Designing a nanobody against SpyM3_0842, one mutant at a time

A phenylalanine on a helix, with leucines and a methionine nearby, marks the site studied here on the UPF0122 protein SpyM3_0842 of Streptococcus pyogenes serotype M3. The binder is a nanobody of 117 residues.

Target sequence: MNIMEIEKTNRMNALFEFYAALLTDKQMNYIELYYADDYSLAEIADEFGVSRQAVYDNIKRTEKILETYEMKLHMYSDYVVRSEIFDDMIAHYPHDEYLQEKISILTSIDNRE

Starting nanobody: QLQLVESGGGLVQAGGSMRLSCAASGSISGSLMGWHRQAPGKQRELVAAIRGGNTVYDDSVKGRFTISRDNTKNTVYLQMNSLKVEDTAVYYCARVDSSYGSPTVYWGQGTQVTVSS

Computed backbone of the complex, before any changes:
Amino acid sequence: MNIMEIEKTNRMNALFEFYAALLTDKQMNYIELYYADDYSLAEIADEFGVSRQAVYDNIKRTEKILETYEMKLHMYSDYVVRSEIFDDMIAHYPHDEYLQEKISILTSIDNRE
Amino acid sequence: QLQLVESGGGLVQAGGSMRLSCAASGSISGSLMGWHRQAPGKQRELVAAIRGGNTVYDDSVKGRFTISRDNTKNTVYLQMNSLKVEDTAVYYCARVDSSYGSPTVYWGQGTQVTVSS
């Protein structure tokens, strides 16, 4: 797998994590197996009793939907920018333990229930 | 725990209008808020969503439905105009919190909308 395929896989995994609530189960079924669980198109096709082309078309349609949601709603890009700003603040004040503690608390909130 | 309470549903004649409300027990600022619907025998599907000043709509409702929010009342609205029989469903409010990563999703209990011909 080359660097561009890894980057696309990481992006698709992030987008469907952020936008899962906006997708139907049918929209999620194939793209999650393909990107998160590393199923091949053939394996997904066998699992659901459909052609490889039907699986591919569904995945490509769902990718476009996720990219459209990100283009309009910015949930992933805003998370990335926020993370970069936190990193920059830590780098500029490397001995400020109060700041580092507050940023650590903010970033750990996303792991709550 | 955050709670979402939908209201405003009921029976309406085709071509009519209705406004749904979703009151949240806490601040909705910064959250993705959405309306979904589920007709009998069908899966739940997105109707509209709003985050900040940005909205998305399902193609079946574009030009007829408008999602909006009032952050001072922690309330999201769905204005539904030119209603059709196929809009009949239980409508659910959803909130997605993702400001710090890992999204958390909250669902309301739903409100029935019935469009008669």
């Amino acid at each position: 797998m080359n660097i561009m395929e890894i980057e696309k896989t990481n992006r698709m995994n992030a987008l469907f994590e952020f936008y899962a609530a906006l997708l139907t189960d049918k929209q999620m079924n194939y793209i999650e197996l393909y990107y998160a669980d590393d199923y091949s198109l053939a394996e997904i096709a066998d699992e659901f009793g459909v052609s490889r082309q039907a699986v591919y078309d569904n995945i490509k349609r769902t990718e476009k939907i996720l990219e459209t949601y990100e283009m309009k709603l910015h949930m992933y890009s805003d998370y990335v920018v926020r993370s970069e700003i936190f990193d920059d603040m830590i780098a500029h004040y490397p001995h400020d333990e109060y700041l580092q503690e507050k940023i650590s608390i903010l970033t750990s909130i996303d792991n709550r229930e | 725990q955050l709670q979402l309470v939908e209201s405003g549903g009921g029976l309406v004649q085709a071509g009519g209008s209705m406004r749904l409300s979703c009151a949240a027990s806490g601040s909705i600022s910064g959250s993705l808020m959405g309306w979904h619907r589920q007709a009998p025998g069908k899966q739940r599907e997105l109707v509209a969503a709003i985050r900040g000043g940005n909205t998305v709509y399902d193609d079946s409702v574009k030009g007829r439905f408008t999602i909006s929010r009032d952050n001072t009342k922690n309330t999201v609205y769905l204005q539904m105009n030119s209603l059709k029989v196929e809009d009949t469903a239980v409508y659910y409010c959803a909130r997605v919190d993702s400001s710090y990563g890992s999204p958390t999703v909250y669902w309301g209990q739903g409100t029935q909308v019935t469009v008669s011909s």

Numbering runs sequentially along each chain, without an antibody scheme. Every structure and outcome below is computed, and none has been tested in the laboratory.

At the start, the binder's CDR3 loop lies against that phenylalanine, target Phe18. CDR2 covers target Tyr69, Lys72, Leu73 and Met75, while CDR1 and the framework reach target Leu22. Each mutant is made from the best design so far, the incumbent, and replaces it only by ranking higher. Mutations are always in the binder.

Problem. Ser102 in CDR3 only grazes target Glu17 and Asp110. What does Ser102→Gly do?

Solution. It is predicted to be neutral. Glycine just brushes target Tyr79, and binder Ser98 trades packing against target Phe18 for a hydrogen bond to Arg82. The serine side chain probably contributes little.

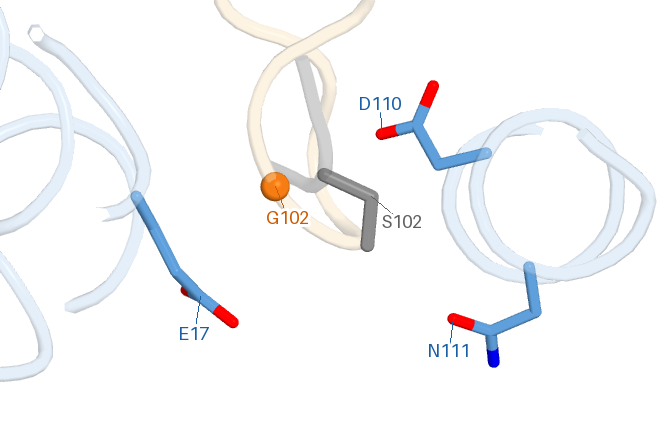
Ser102→Gly near target Glu17, Asp110 and Asn111, with the old side chain gray, the new residue orange and the target blue. Each close-up shows one of several predicted models, with close polar atoms joined by dashes; some don't hold up in repeat predictions, and the text doesn't count them.

Problem. Tyr100 in CDR3 rests against target Arg82 and Leu106. How does Tyr100→Ala fare?

Solution. It ranks about the same. The alanine backbone hydrogen-bonds to target Asn111, as does binder Ser99, so a resettled loop may make up for the missing ring.

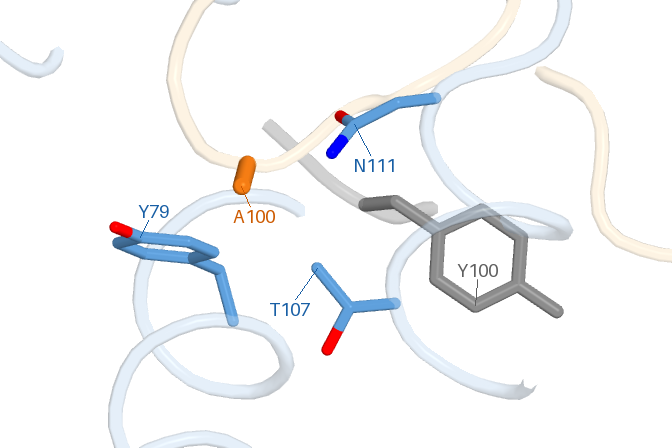
Tyr100→Ala with target Tyr79, Thr107 and Asn111, the old binder overlaid on the new pose.

Problem. Val56 in CDR2 touches target Tyr69, Lys72 and Leu73. In CDR3, Pro103 meets target Glu17 and Phe18, and Val105 meets target Ala21. What follows from Val56→Ile, Pro103→Val and Val105→Ala?

Solution. Computed binding holds level. Isoleucine and valine keep their predecessors' partners, while alanine scarcely reaches Ala21. Exchanging one nonpolar side chain for another seems to preserve most of the fit here.

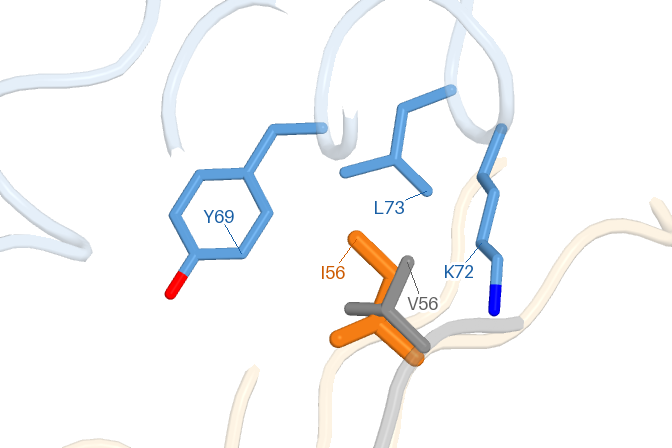
Val56→Ile beside target Tyr69, Lys72 and Leu73.

Problem. Tyr100 lies on target Arg82 and Leu106, and Ser102 skims target Glu17 and Asp110. What about Tyr100→Phe with Ser102→Gly?

Solution. The pair is predicted to be neutral. Phenylalanine sits against target Leu106 and Ile109, and the backbone of binder Gly101 bonds to target Asp110. Neither lost hydroxyl appears necessary.

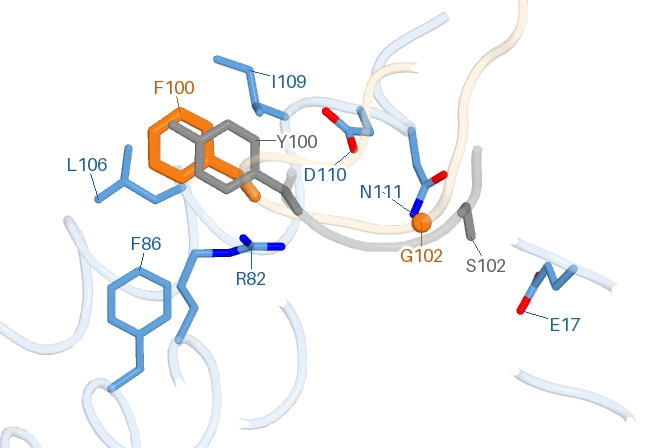
Tyr100→Phe and Ser102→Gly among target Glu17, Arg82, Leu106, Ile109 and Asp110.

Problem. Arg51 in CDR2 bonds to the target backbone at Leu73 and His74, touches Met75, forms a salt bridge with Asp78 and lies near Arg82. How does Arg51→Tyr compare?

Solution. Computed binding goes up, and this mutant becomes the incumbent. Tyrosine keeps only the Met75 contact, while binder Asn54 gains target Leu73 and binder Tyr100 gains target Glu17 and Phe18. A ring suits methionine's nonpolar side chain, and removing a positive charge near Arg82 may outweigh the lost salt bridge.

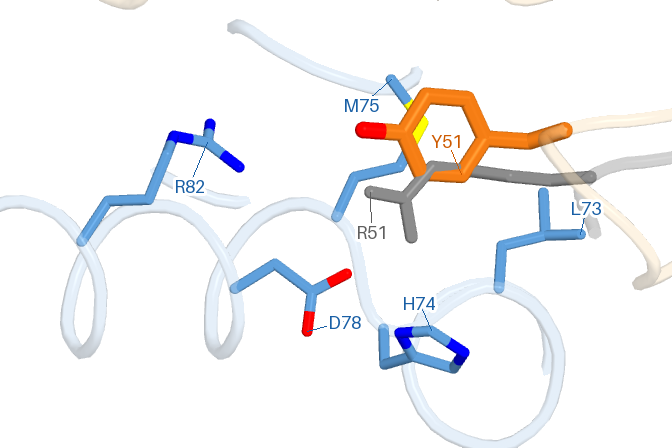
Arg51→Tyr with target Leu73, His74, Met75, Asp78 and Arg82.

Problem. Leu32 in CDR1 contacts target Leu22 and Met75. Asn54 in CDR2 touches target Leu73 and bonds to His74. Tyr100 now meets target Ala14, Glu17, Phe18 and Tyr79. What comes of Leu32→Tyr, Asn54→Ile and Tyr100→Asn?

Solution. The mutant ranks far lower and cannot be placed reliably on the target. Crowding at position 32 or loss of polarity at 54 could be responsible, but there are no trustworthy contacts to separate the three mutations.

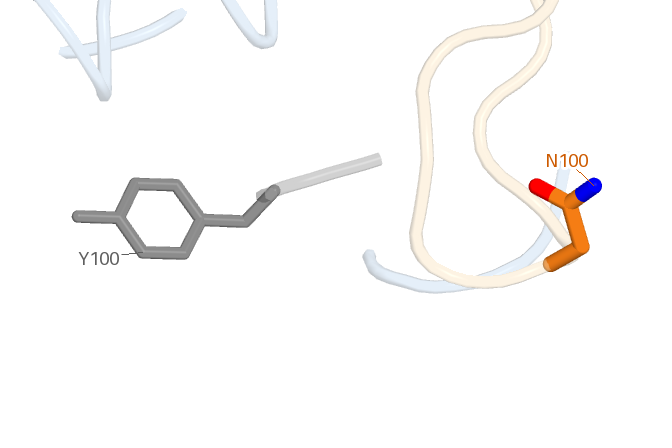
Tyr100→Asn, with the old binder overlaid on the new pose.

Problem. Besides touching target Ala14, Glu17, Phe18 and Tyr79, Tyr100 shares a backbone-to-backbone hydrogen bond with target Asp110. What does Tyr100→Ala do in this setting?

Solution. It is predicted to bind about as well. Alanine retains Tyr79 and the Asp110 bond, suggesting that the main chain matters more here than the ring.

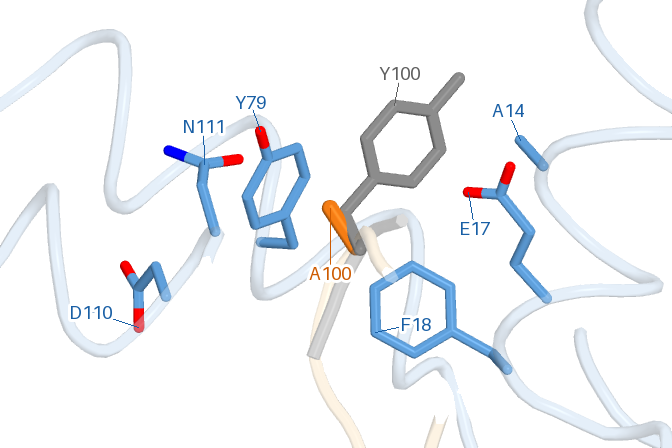
Tyr100→Ala near target Ala14, Glu17, Phe18, Tyr79 and Asp110.

Problem. Ser98 in CDR3 sits against target Phe18. What is the effect of Ser98→Met?

Solution. Computed binding goes down. Methionine reaches both Phe18 and Met75 on the target, but binder Val96 and Val105 lose target Ala21, and binder Asp97 approaches the similarly charged target Glu113. The longer side chain may suit its neighbors yet displace the loop.

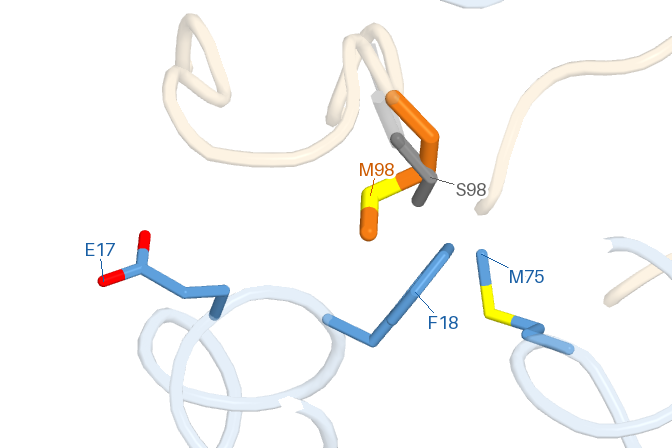
Ser98→Met beside target Glu17, Phe18 and Met75.

Problem. Asn54 contacts target Leu73 and His74, and Val56 lies on target Tyr69, Lys72 and Leu73. How do Asn54→Leu and Val56→Trp fare together?

Solution. They are predicted to be strongly deleterious, leaving no dependable bound structure. Tryptophan may be too bulky. This is also the second such collapse with a hydrophobic residue at 54, although neither mutant isolates that change.

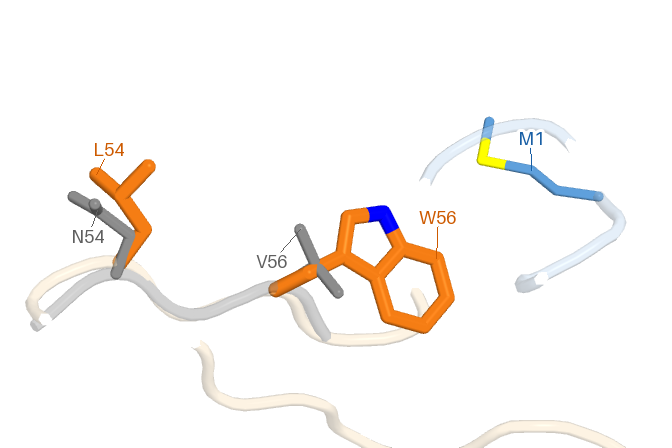
Asn54→Leu and Val56→Trp with target Met1, the old binder overlaid on the new pose.

Problem. Tyr100 rests among target Ala14, Glu17, Phe18 and Tyr79. What happens with the larger ring of Tyr100→Trp?

Solution. The ranking hardly moves. Tryptophan adds target Tyr76 and Asn111, gives up Glu17 and keeps the backbone bond to Asp110. Since alanine does as well, side-chain size seems unimportant here.

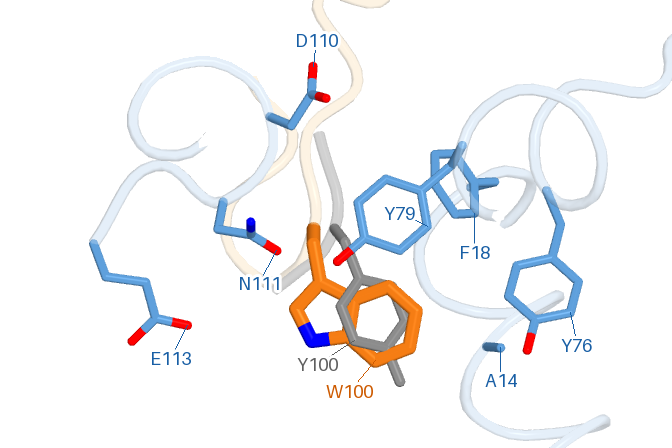
Tyr100→Trp among target Ala14, Phe18, Tyr76, Tyr79, Asp110 and Asn111.

Problem. Val56 touches target Tyr69, Lys72 and Leu73, Tyr100 occupies the patch around target Phe18, and Gly101 grazes target Glu17. What do Val56→Met, Tyr100→Trp and Gly101→Arg do?

Solution. The mutant is predicted to bind worse, despite a salt bridge from arginine to target Glu113. Methionine keeps valine's partners, but tryptophan lacks the backbone bond to target Asp110. Tryptophan alone is neutral, so suspicion falls on the other two mutations or the combination.

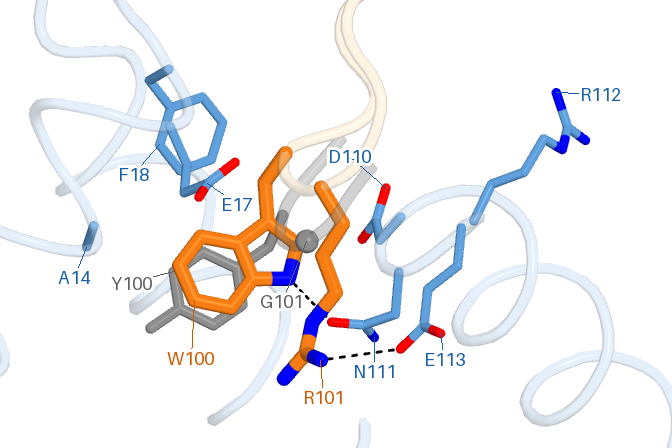
Tyr100→Trp and Gly101→Arg near target Glu17, Phe18, Asp110, Asn111 and Glu113.

Problem. Tyr100 covers target Ala14, Glu17, Phe18 and Tyr79, whereas Ser102 and Pro103 only skim target Glu17, the serine also brushing Arg112. What results from Tyr100→Ala, Ser102→Gly and Pro103→Ser?

Solution. The mutant ranks higher, and all three mutations are carried forward. Ala100 touches target Phe18 and Tyr79 and keeps the Asp110 bond. The Gly102 backbone bonds to target Glu17, and Ser103 bonds to that residue's backbone. A more flexible loop may settle closer against the helix. The first two mutations are neutral singly in earlier mutants, but Pro103→Ser is untested alone, so the credit stays with the set.

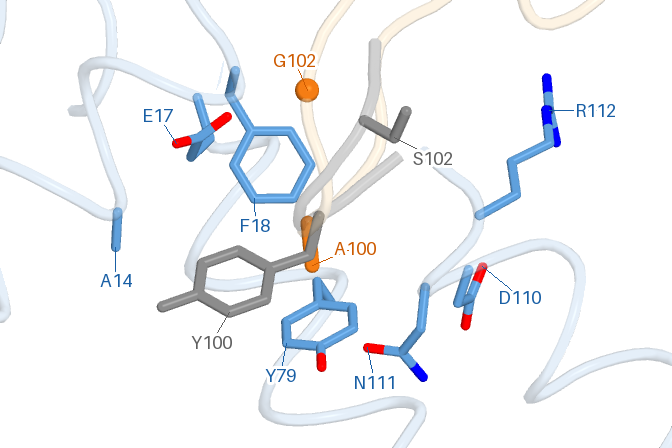
Tyr100→Ala and Ser102→Gly with target Glu17, Phe18, Tyr79 and Asp110.

Problem. Ser31 in CDR1 has no consistent contact with the target. What does Ser31→Tyr do?

Solution. Computed binding is essentially unchanged. Tyrosine finds no steady partner either, so this position probably lies outside the interface.

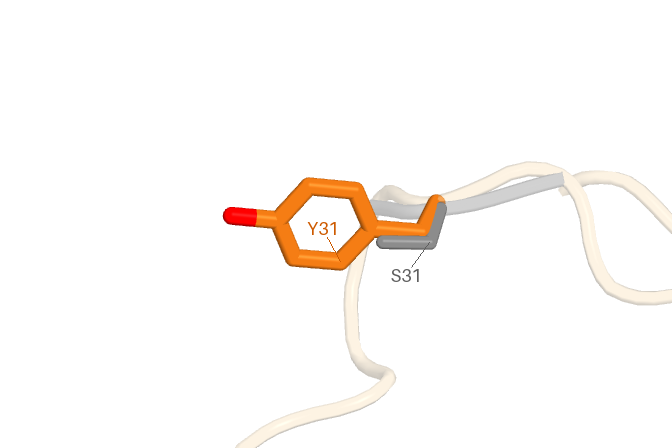
Close-up of Ser31→Tyr in the binder.

Problem. Ala100 contacts target Phe18, Tyr79 and Asp110, Gly101 lightly touches target Glu17 and residues 110 to 113, and Gly102 bonds to Glu17. How do Ala100→Tyr, Gly101→Ser and Gly102→Ser compare?

Solution. Together they are predicted to be deleterious. Tyrosine adds target Ala14 and Tyr76, and the serines bond to target Asn111, Arg112 and Glu113. However, the loop's bonds to Asp110 and Glu17 disappear. The new bonds at the target's tail may be poor substitutes.

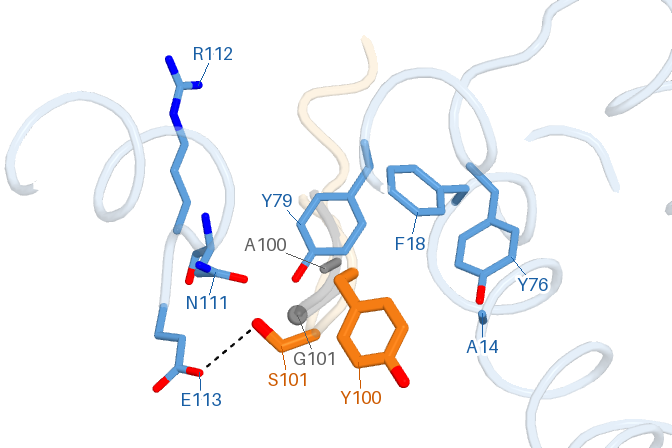
Ala100→Tyr and Gly101→Ser near target Phe18, Tyr76, Tyr79, Asn111 and Glu113.

Problem. Tyr51 lies on target Met75, Ala100 on target Phe18 and Tyr79, and Ser103 bonds to the backbone of target Glu17. What about Tyr51→Arg, Ala100→Tyr and Ser103→Val?

Solution. This mutant ranks lower. Arginine regains its salt bridge with target Asp78, while tyrosine shifts to target Ser83, Phe86, Leu106 and Thr107. Valine touches Glu17 and Phe18 but has no hydroxyl to offer. Undoing the earlier gain at 51 and losing serine's bond may both contribute.

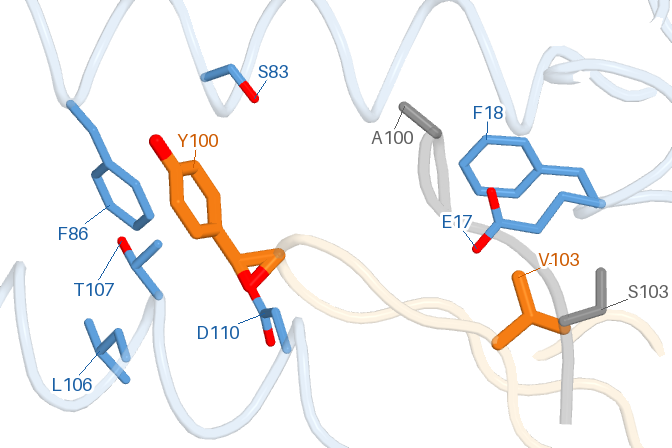
Ala100→Tyr and Ser103→Val with target Glu17, Phe18, Phe86 and Leu106, the old binder overlaid on the new pose.

Problem. Val56 nestles against target Tyr69, Lys72 and Leu73. What is the effect of Val56→Tyr?

Solution. It is predicted to be neutral. The ring keeps those partners and adds target Thr68, while binder Gln43 in the framework loses target Thr24. The gain and loss may cancel.

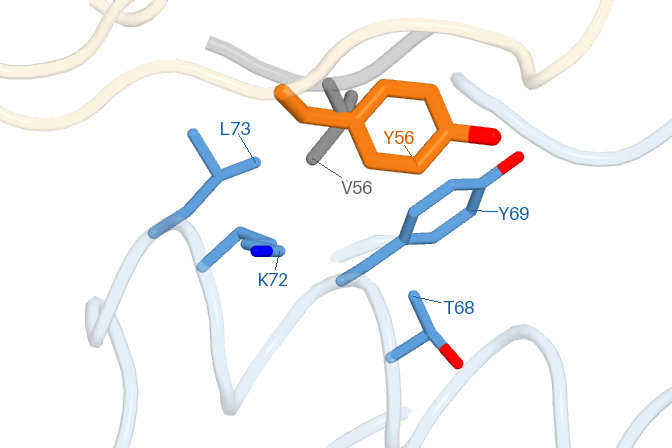
Val56→Tyr beside target Thr68, Tyr69, Lys72 and Leu73.

Problem. With Val56 still on target Tyr69, Lys72 and Leu73, how does Val56→Leu fare?

Solution. Computed binding goes down, although leucine touches the same residues. Binder Gln43 again loses target Thr24, but that also happens with the neutral tyrosine, so the contacts do not explain the difference.

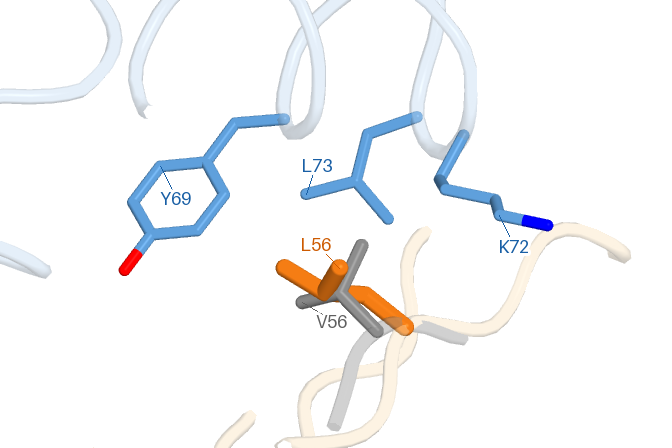
Val56→Leu beside target Tyr69, Lys72 and Leu73.

Problem. Tyr51 rests on target Met75, and Gly101 brushes target Glu17 and the target's tail. What follows from Tyr51→Ser and Gly101→Ser?

Solution. The mutant is predicted to bind slightly worse. Ser51 scarcely reaches target Leu73 and Met75, and Ser101 bonds to the backbone of target Asn111. Thinner packing on Met75 is a plausible cost, though replacing the glycine could also matter.

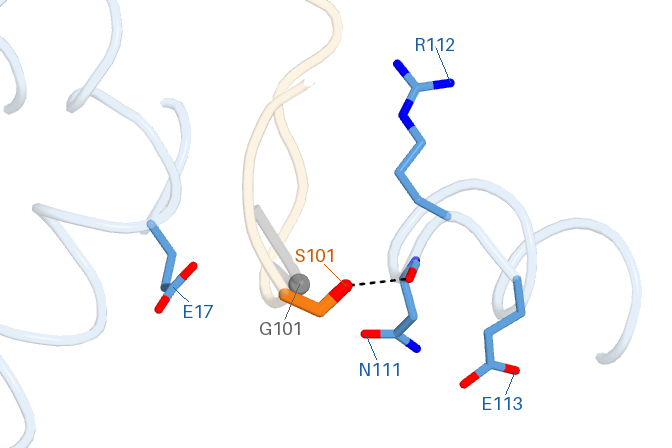
Gly101→Ser near target Glu17, Asn111, Arg112 and Glu113.

Problem. In CDR3, Thr104 has no steady target partner, and Val105 lies against target Ala21. What do Thr104→Lys and Val105→Ala do?

Solution. The pair is predicted to be beneficial and joins the incumbent. Both new residues only graze Ala21, but binder Ser103 gains bonds to the target backbone at Glu17 and Ala20, and binder Ser98 reaches target Met75. A smaller residue at 105 may let the loop approach the helix. Yet Val105→Ala also appears in an earlier neutral mutant, and neither mutation is tested alone.

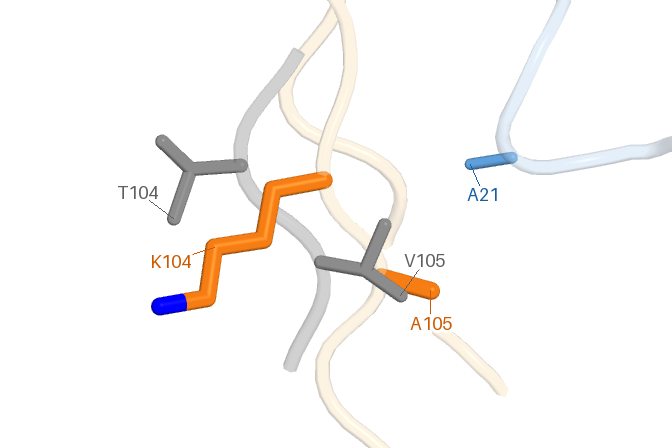
Thr104→Lys and Val105→Ala beside target Ala21.

This incumbent is the best design overall. It ranks far higher than the start, has a confidently predicted interface, and carries Arg51→Tyr, Tyr100→Ala, Ser102→Gly, Pro103→Ser, Thr104→Lys and Val105→Ala.

Final nanobody: QLQLVESGGGLVQAGGSMRLSCAASGSISGSLMGWHRQAPGKQRELVAAIYGGNTVYDDSVKGRFTISRDNTKNTVYLQMNSLKVEDTAVYYCARVDSSAGGSKAYWGQGTQVTVSS

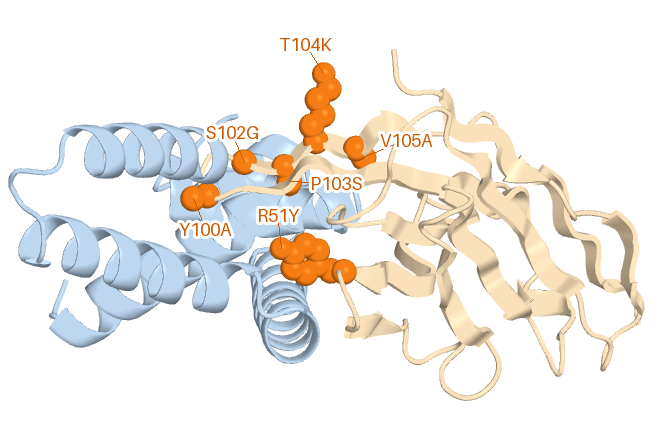
The final complex, with the target pale blue, the binder pale orange and side chains that differ from the start as orange spheres.

Against this target, the predictions favor a CDR3 whose small residues hydrogen-bond to the helix around Phe18. Binder Ser98 bonds to the Phe18 backbone, Gly102 to target Glu17, and Ser103 to the target backbone at Glu17, Ala20 and Ala21, with Lys104 and Ala105 favored as a pair. Position 100 accepts alanine or an aromatic ring, and its backbone bond to target Asp110 seems worth keeping.

Beside this loop, they favor uncharged packing: binder Tyr51 on target Met75, Val56 or a tyrosine on target Tyr69, Lys72 and Leu73, and binder Leu32, His36 and Leu46 around target Leu22. Binder Gln43 adds polar bonds to the target backbone at Asp25 and Lys26.

The predictions disfavor arginine at 51, leucine at 56 and methionine at 98. Less certainly, because the evidence comes from combined mutations, they argue against hydrophobic replacements for Asn54, tyrosine at 32, tryptophan or methionine at 56, and any replacement of Gly101 that trades the loop's existing backbone bonds for contacts with the target's tail.